Side-chain swaps in a nanobody against a DUF6678 family protein

The target is a DUF6678 family protein from Mesoflavibacter, possibly just one domain of it.

Target sequence: MIQKKVVETLVDIINEFKCDVRLHWDCDTKIEVSQWDKWAIIPSDSYLELPSVGPVNISSCKVLEIKTKKTIVIGRLIEPKVIDYSEEIKELLFSNGIDFDFFNSIIKVKIH

Starting nanobody, numbered sequentially: EVQLVESGGGLVQAGGSLRLSCVASGIDVGKRLIAWYRQPPGNERDWVATIFKKFTGYADSVKGRFTVSRDNAKNTLYLQMNSLEPEDTATYYCWDRRNKIWGQGTLVTVSS

Here is the predicted structure of the unmutated complex.
């Protein structure tokens, strides 16, 4: 079971880097998976909240995926700028004792 | 050109305190992930603490005794070391993750 302090740290990191996230949670007899989304509001102690899903009880959450790359559209005829925060985010998770998997610029954190 | 210059090392008795400084040029410490590492005599460098904006993290061996902080106006990081033990004897370095640049180090010797 993930600790409240860890969830607070994850939310702070995601908000600081404005990362896209994708949430996996238990819904009755199956695991639901959100779209890639940004936080609509700051999640509470008991819930994680995405605009496309609304609040989800933390006790039901299984995996939080975090995109570590951002694409910034400059113009229609200009190549988008890609900013990669993978190293910073991985170090912050490590520095706070948060276990994660990393593959293809996606961090996965097991919640439950 | 990015440079990091550590200072404040010296000889201190066990139980004492010392504050190290890391003065940066060529980067804005308020916008960078900077870490403190230490290298005990005859050993590899060990992670000590990390700071990025409001986020901090500490190795278990120093948690509660060391505090990392930053003064953006002076473009300087600090490592406040309290309750020093002989095992804290090492050369202390700051590290800029993005540029992979080390400082020259400052020696801390803790006598019993």
């Amino acid at each position: 079971m993930i600790q409240k302090k860890v969830v607070e740290t994850l939310v702070d990191i995601i908000n600081e880097f404005k990362c896209d996230v994708r949430l996996h949670w238990d819904c009755d007899t199956k695991i639901e998976v959100s779209q890639w989304d940004k936080w609509a509001i700051i999640p509470s102690d008991s819930y994680l909240e995405l605009p496309s899903v609304g609040p989800v009880n933390i006790s039901s959450c299984k995996v939080l995926e975090i995109k570590t790359k951002k694409t910034i559209v400059i113009g229609r005829l200009i190549e988008p700028k890609v900013i990669d925060y993978s190293e910073e985010i991985k170090e912050l998770l490590f520095s706070n004792g948060i276990d994660f998997d990393f593959f293809n610029s996606i961090i996965k954190v097991k919640i439950h | 050109e990015v440079q990091l210059v550590e200072s404040g090392g010296g000889l201190v008795q066990a139980g004492g305190s010392l504050r190290l400084s890391c003065v940066a040029s060529g980067i804005d410490v308020g916008k960078r992930l900077i870490a403190w590492y230490r290298q005990p005599p005859g050993n590899e460098r060990d992670w000590v603490a990390t700071i990025f904006k409001k986020f901090t993290g500490y190795a278990d061996s120093v948690k509660g005794r060391f505090t990392v902080s930053r003064d953006n106006a002076k473009n300087t990081l600090y490592l406040q070391m309290n309750s020093l033990e002989p095992e804290d004897t090492a050369t202390y370095y700051c590290w800029d993750r993005r540029n992979k640049i080390w400082g020259q180090g400052t020696l801390v010797t803790v006598s019993s």

Every structure and effect on binding here is a computed prediction, presumably a reasonable guess, and none is measured.

1. Q: Binder Gly57, in CDR2, only grazes target Ser95. Is Gly57Arg predicted to make the nanobody stickier? A: No, far less sticky, so the starting design remains the running best. The mutant has no dependable modelled pose. Glycine has no side chain, and there may be too little room for arginine beside the target helix.

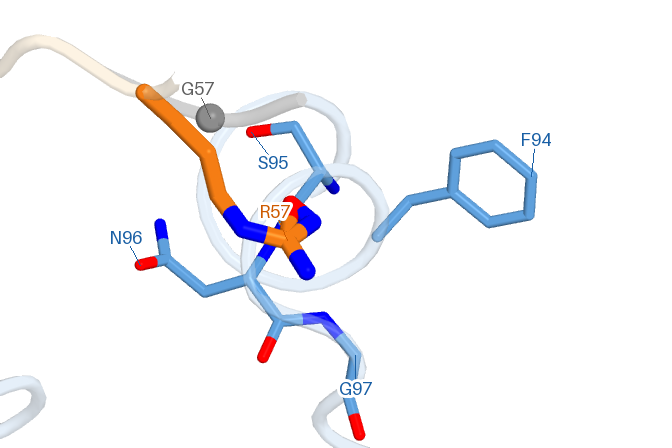
Gly57Arg near target Phe94, Ser95 and Asn96, with the old side chain gray, the new one orange and target residues blue, as in all close-ups. In every panel, a dashed line is a polar contact in that particular model; some don't hold up in repeat predictions, and the text doesn't count them.

2. Q: Binder Phe55, in CDR2, rests against target Asp12, Ile13, Glu16 and Leu92. Would ordering Phe55Tyr be expected to give a better binder? A: No, a far worse one, and the swap is dropped. No convincing complex emerges. Tyrosine adds only a hydroxyl, which may be crowded or left without a hydrogen-bond partner near the greasy target residues Ile13 and Leu92.

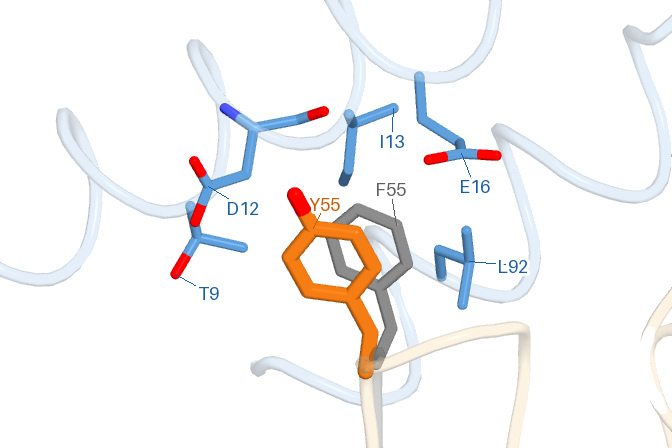
Phe55Tyr laid onto the earlier design's pose, near target Asp12, Ile13, Glu16 and Leu92.

3. Q: Binder Thr50, in CDR2, hydrogen-bonds to target Glu91 and Ser95. Could you check whether Thr50Met is predicted to beat the running best? A: No, it is a poorer binder, and Thr50 stays. Its placement on the target is uncertain. Methionine is longer and lacks threonine's hydroxyl, so it probably cannot keep those hydrogen bonds.

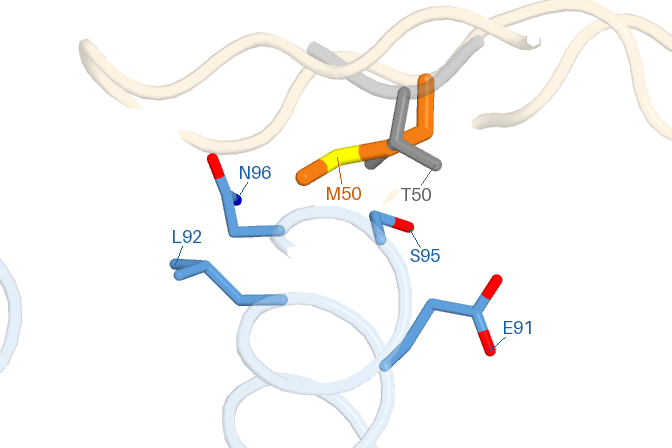
Thr50Met near target Glu91, Leu92 and Ser95.

4. Q: Binder Phe55 lies against target Asp12, Ile13, Glu16 and Leu92, while binder Asn99, in CDR3, makes no lasting contact. How does Phe55Ile+Asn99Arg look for binding? A: Promising: predicted binding improves, and this becomes the running best. Ile55 keeps the contacts except for Glu16, and Arg99 finds no steady partner. Binder Trp47 loses its packing on target Phe94, as does binder Arg97 on target Glu91. Compact isoleucine may fit the hydrophobic patch better, or arginine's charge may suit the acidic surface from a distance; neither swap can be credited alone.

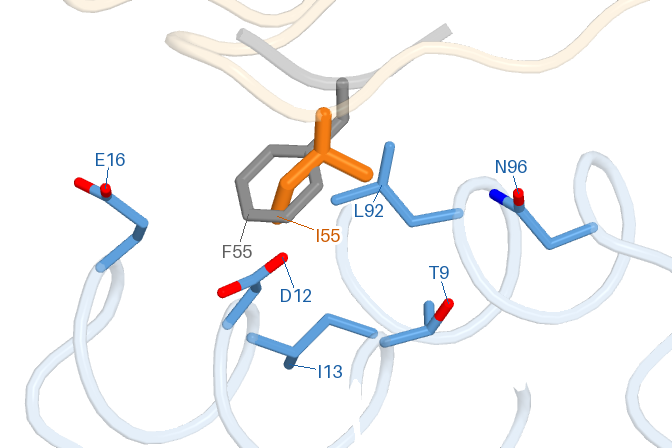
Phe55Ile near target Asp12, Ile13, Glu16 and Leu92.

5. Q: Binder Ile55 touches target Asp12, Ile13 and Leu92. Binder Arg98, in CDR3, hydrogen-bonds to the backbone of target Asp84 and forms a salt bridge with target Glu88. Is Ile55Tyr+Arg98Ser tighter, looser or the same? A: Much looser in prediction, so neither swap is kept. No reliable pose is found. Tyrosine has already fared badly at 55, and short, neutral serine cannot make a salt bridge, so either could be responsible.

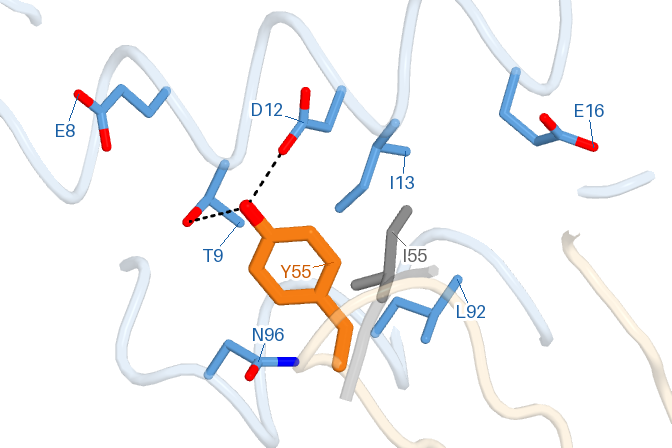
Ile55Tyr near target Asp12, Ile13, Glu16 and Leu92.

6. Q: Binder Ile55 contacts target Asp12, Ile13 and Leu92, and its neighbour Thr56 makes a backbone hydrogen bond to target Asn96. Does Ile55Tyr+Thr56Ile make the modelled binder stickier? A: No, far less sticky, and both swaps are discarded. The complex cannot be placed with confidence. A backbone bond could in principle survive a side-chain change, so tyrosine is the likelier cause, though Ile56 is not tested separately.

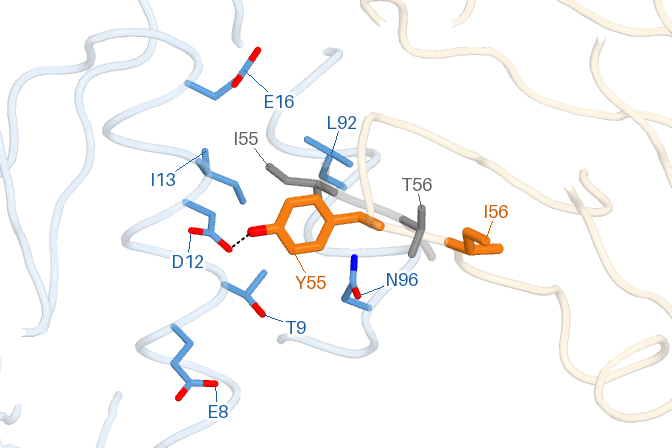
Ile55Tyr+Thr56Ile near target Asp12, Ile13, Leu92 and Asn96.

7. Q: Binder Leu33, in CDR1, sits against target Glu88, Glu91 and Leu92. Binder Arg97, in CDR3, leans on target Glu87 and Glu88 and forms a salt bridge with Glu91. Would ordering Leu33Pro+Arg97Leu give a better binder? A: No, it is predicted to be far worse, and the running best stands. No trustworthy pose results. Proline may distort the backbone, and leucine removes a charge pair, but this mutant cannot separate the two effects.

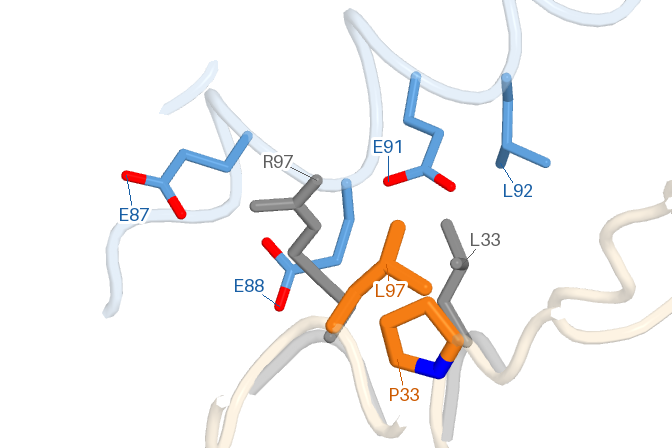
Leu33Pro+Arg97Leu laid onto the earlier design's pose, near target Glu87, Glu88, Glu91 and Leu92.

8. Q: Binder Ile55 nestles against target Asp12, Ile13 and Leu92. Is the Ile55Leu version expected to bind better than the running best? A: No, it is a far poorer binder, and Ile55 stays. Leu55 keeps those contacts and adds target Glu16. Binder Trp47 regains target Phe94, while binder Arg98 loses its hydrogen bond to target Asp84. These changes hardly explain so large a drop; the different branching of leucine may shift how the nanobody sits.

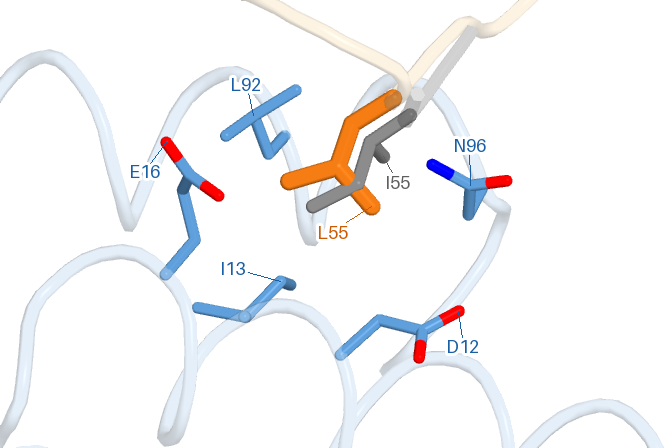
Ile55Leu near target Asp12, Ile13, Glu16 and Leu92.

9. Q: Binder Gly57 now brushes target Ser95 and Asn96. How does Gly57Lys look for binding? A: Poor: predicted binding deteriorates sharply, and glycine is retained. As with arginine, there is no credible pose. Both long, positive side chains fare badly, which suggests a shortage of space or a backbone shape that favors glycine.

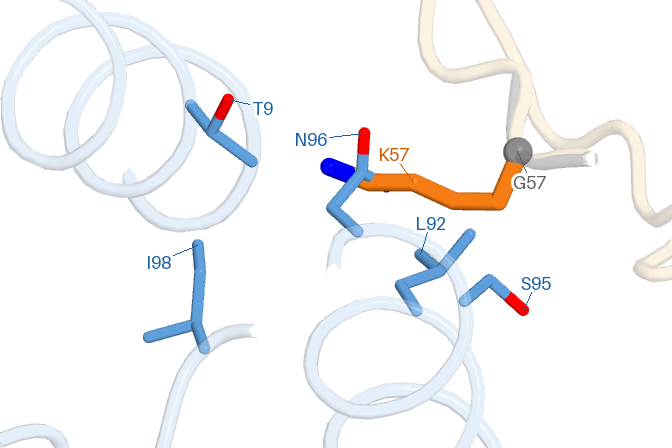
Gly57Lys laid onto the earlier design's pose, near target Leu92, Ser95 and Asn96.

10. Q: Binder Leu33 presses on target Glu88, Glu91 and Leu92. What is the verdict on Leu33Tyr: tighter, looser or the same? A: Much looser by prediction, so the swap is set aside. The mutant finds no settled position on the target. Tyrosine's long, rigid side chain is probably too bulky for a spot so close to this helix.

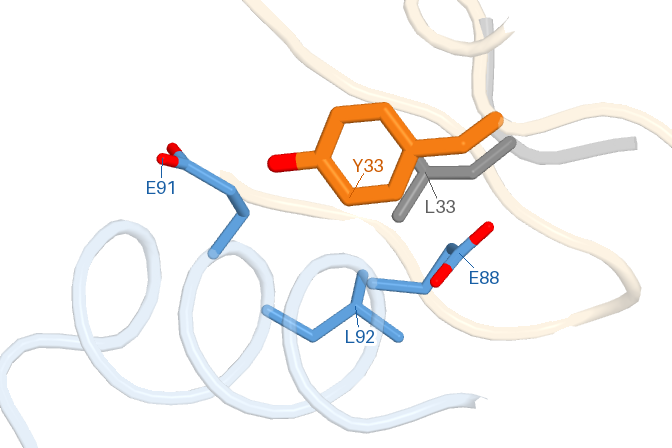
Leu33Tyr near target Glu88, Glu91 and Leu92.

11. Q: With binder Leu33 still against target Glu88, Glu91 and Leu92, does Leu33His make the nanobody stickier? A: No, it is predicted to be about equally sticky, and the running best is unchanged. His33 touches target Glu88 and Leu92 and hydrogen-bonds to Glu88. Binder Tyr58 gains a backbone-to-backbone hydrogen bond with target Ser95, and the salt bridge to target Glu88 passes from binder Arg98 to Arg97. Arg98 also lets go of target Asp84, and binder Lys54 stops packing on target Asp12. The smaller ring seems to fit, with gains and losses roughly cancelling.

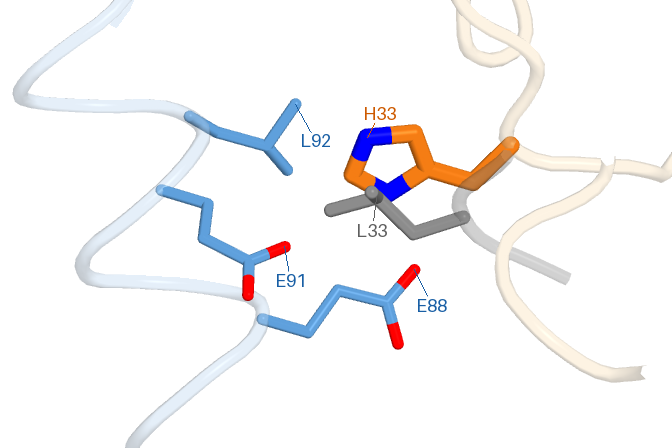
Leu33His near target Glu88, Glu91 and Leu92.

12. Q: Binder Ile55 meets target Asp12, Ile13 and Leu92. Would ordering Ile55Tyr on its own give a better binder? A: No, the prediction is a far worse one, and Ile55 remains. Again no pose is convincing. Tyrosine alone is thus enough to account for the drops in mutants 5 and 6, which say little about Ser98 or Ile56. Since phenylalanine gave a defined pose here, the extra hydroxyl is the likely problem.

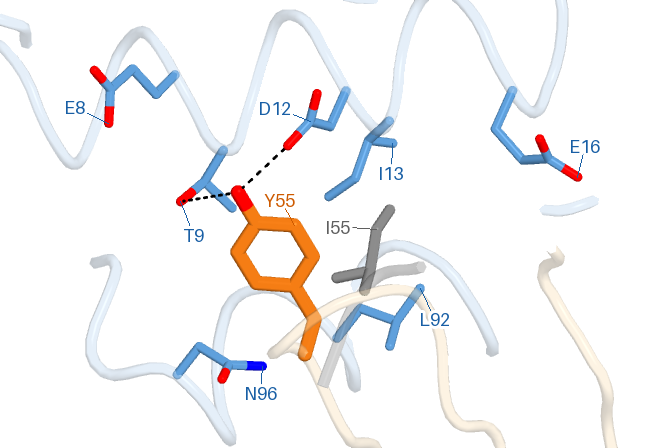
Ile55Tyr near target Thr9, Asp12, Ile13 and Leu92.

13. Q: Binder Leu33 contacts target Glu88, Glu91 and Leu92, while binder Lys100, in CDR3, has no consistent partner. Could you check whether Leu33Asn+Lys100Tyr outdoes the running best? A: No, it is modelled as a far poorer binder, and neither swap goes forward. Its pose is unresolved. Asparagine may cover target Leu92 poorly, and losing lysine removes positive charge near an acidic surface; either or both could matter.

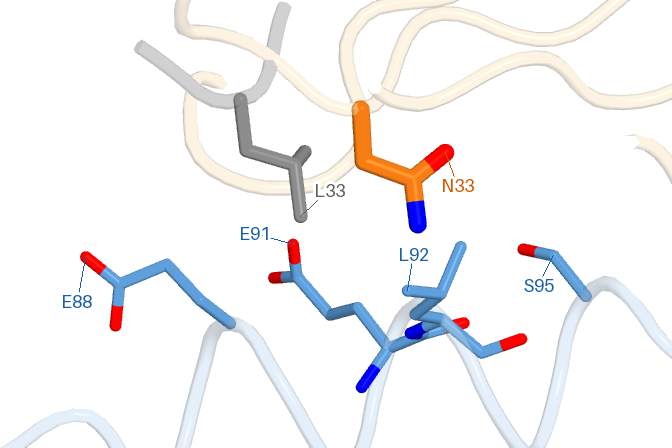
Leu33Asn near target Glu88, Glu91 and Leu92.

14. Q: Binder Leu33 lies on target Glu88, Glu91 and Leu92. How does Leu33Val look for binding? A: Promising: computed binding improves, making this the running best. Val33 keeps the same partners, while binder Thr50 gains packing on target Glu91 and binder Phe52 on target Glu16. Valine is still hydrophobic but one carbon smaller, which may let neighbouring residues settle closer to the target.

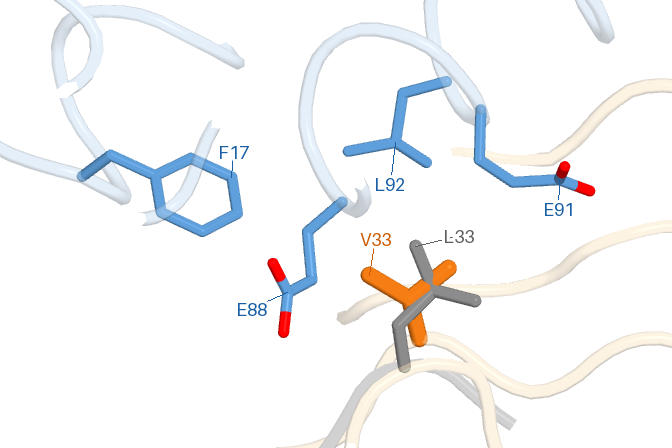
Leu33Val near target Phe17, Glu88, Glu91 and Leu92.

15. Q: Binder Arg97 rests on target Glu87 and Glu88 and forms a salt bridge with Glu91. Is Arg97Leu tighter, looser or the same? A: Tighter in prediction, and it takes over as the running best. Leu97 gives up the salt bridge but packs against all three glutamates. Their carbon stems offer a nonpolar surface, and covering it may be worth more than an exposed charge pair. This also points to proline as the trouble in mutant 7, although other contacts have shifted since.

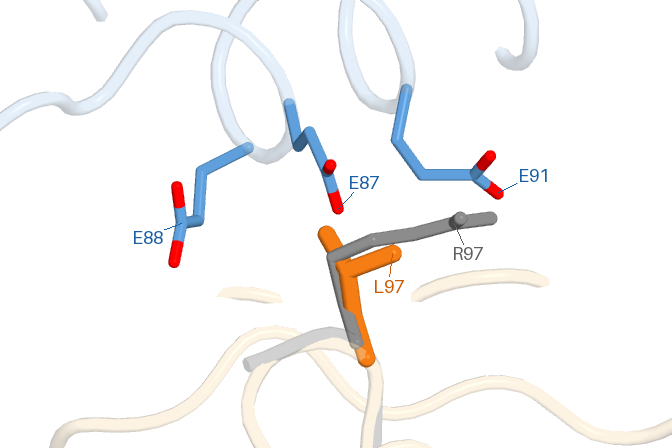
Arg97Leu near target Glu87, Glu88 and Glu91.

16. Q: Binder Lys53, in CDR2, lies along target Glu16 and forms a salt bridge with it, while binder Ile55 touches target Asp12, Ile13 and Leu92. Does Lys53Phe+Ile55Asn make the nanobody stickier? A: No, it is expected to be far less sticky, and both swaps are dropped. No firm pose emerges. One swap removes a charge pair and the other puts a polar amide on a hydrophobic patch, so the blame cannot be divided.

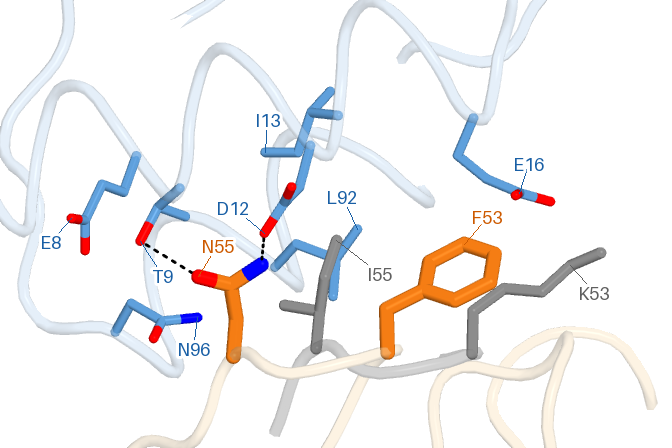
Lys53Phe+Ile55Asn near target Asp12, Ile13, Glu16 and Leu92.

17. Q: Binder Leu97 covers target Glu87, Glu88 and Glu91. Would ordering Leu97Ser give a better binder? A: No, a worse one by prediction, so Leu97 stays. Ser97 only skims Glu87 and Glu88. Binder Arg98 gains contact with target Tyr85, but binder Thr56 loses its backbone bond to target Asn96. Serine is probably too short to supply the packing that both leucine and arginine provide.

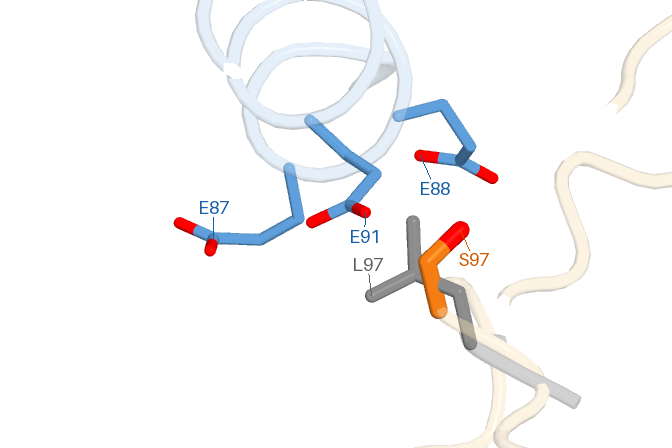
Leu97Ser near target Glu87, Glu88 and Glu91.

18. Q: Binder Thr50 now both hydrogen-bonds to target Glu91 and packs against it. Is the Thr50Asp version predicted to be better than the running best? A: No, it is a far poorer binder, and threonine is kept. Asp50 hydrogen-bonds to target Ser95 but brings its negative charge close to Glu91, and binder Val33 loses contact with that glutamate. Repulsion is the likely cause.

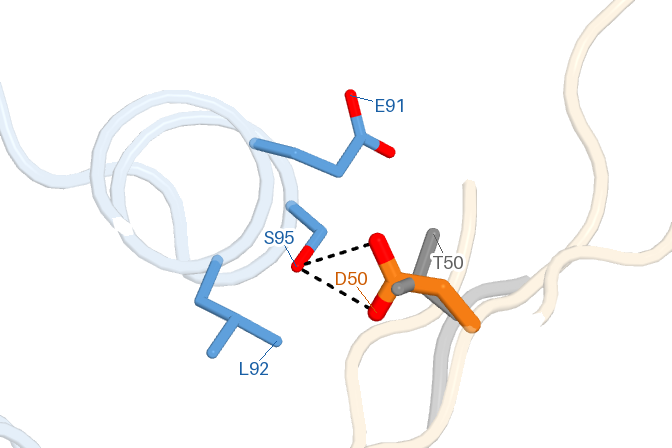
Thr50Asp near target Glu91, Leu92 and Ser95.

The overall best is mutant 15, carrying Leu33Val+Phe55Ile+Arg97Leu+Asn99Arg. It is predicted to bind far better than the starting nanobody, with a confidently modelled interface.

Final sequence: EVQLVESGGGLVQAGGSLRLSCVASGIDVGKRVIAWYRQPPGNERDWVATIFKKITGYADSVKGRFTVSRDNAKNTLYLQMNSLEPEDTATYYCWDLRRKIWGQGTLVTVSS

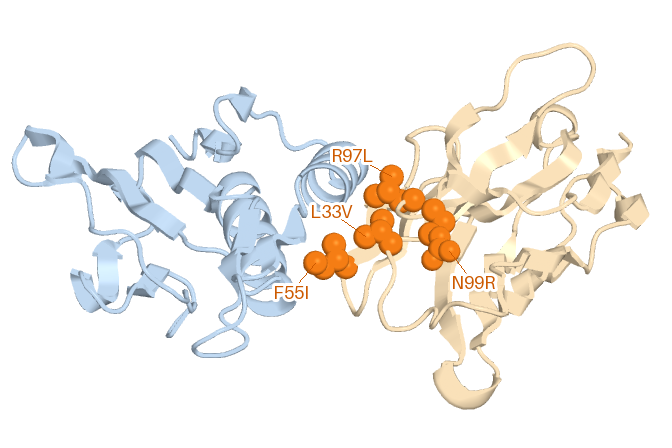
The whole final complex, with the target pale blue, the binder pale orange and the side chains that differ from the start as orange spheres.

The predictions favor closely fitting hydrophobic side chains on this target's two helical stretches. These are binder Val33 against target Glu88, Glu91 and Leu92; binder Ile55 against target Asp12, Ile13 and Leu92; and binder Leu97 across target Glu87, Glu88 and Glu91. Binder Phe52 covers target Glu16, Phe17 and Leu92, and framework Trp47 covers target Phe94 and Ser95, though neither was varied.

Around this packing, the best design meets acidic groups with positive ones: binder Lys53, Lys54, Arg98 and Lys100 pair with target Glu16, Asp12, Glu88 and Glu87, respectively. None was swapped alone, so their individual worth is uncertain, as is that of binder Arg99. Hydrogen bonds join binder Thr50 to target Glu91, the binder Thr56 backbone to target Asn96, and Arg98 to the backbone of target Asp84.

On the binder, the predictions favor keeping a small, neutral hydroxyl side chain at 50 and glycine at 57. They argue against tyrosine at 33 or 55, leucine at 55, methionine or aspartate at 50, arginine or lysine at 57, and a side chain as short as serine at 97.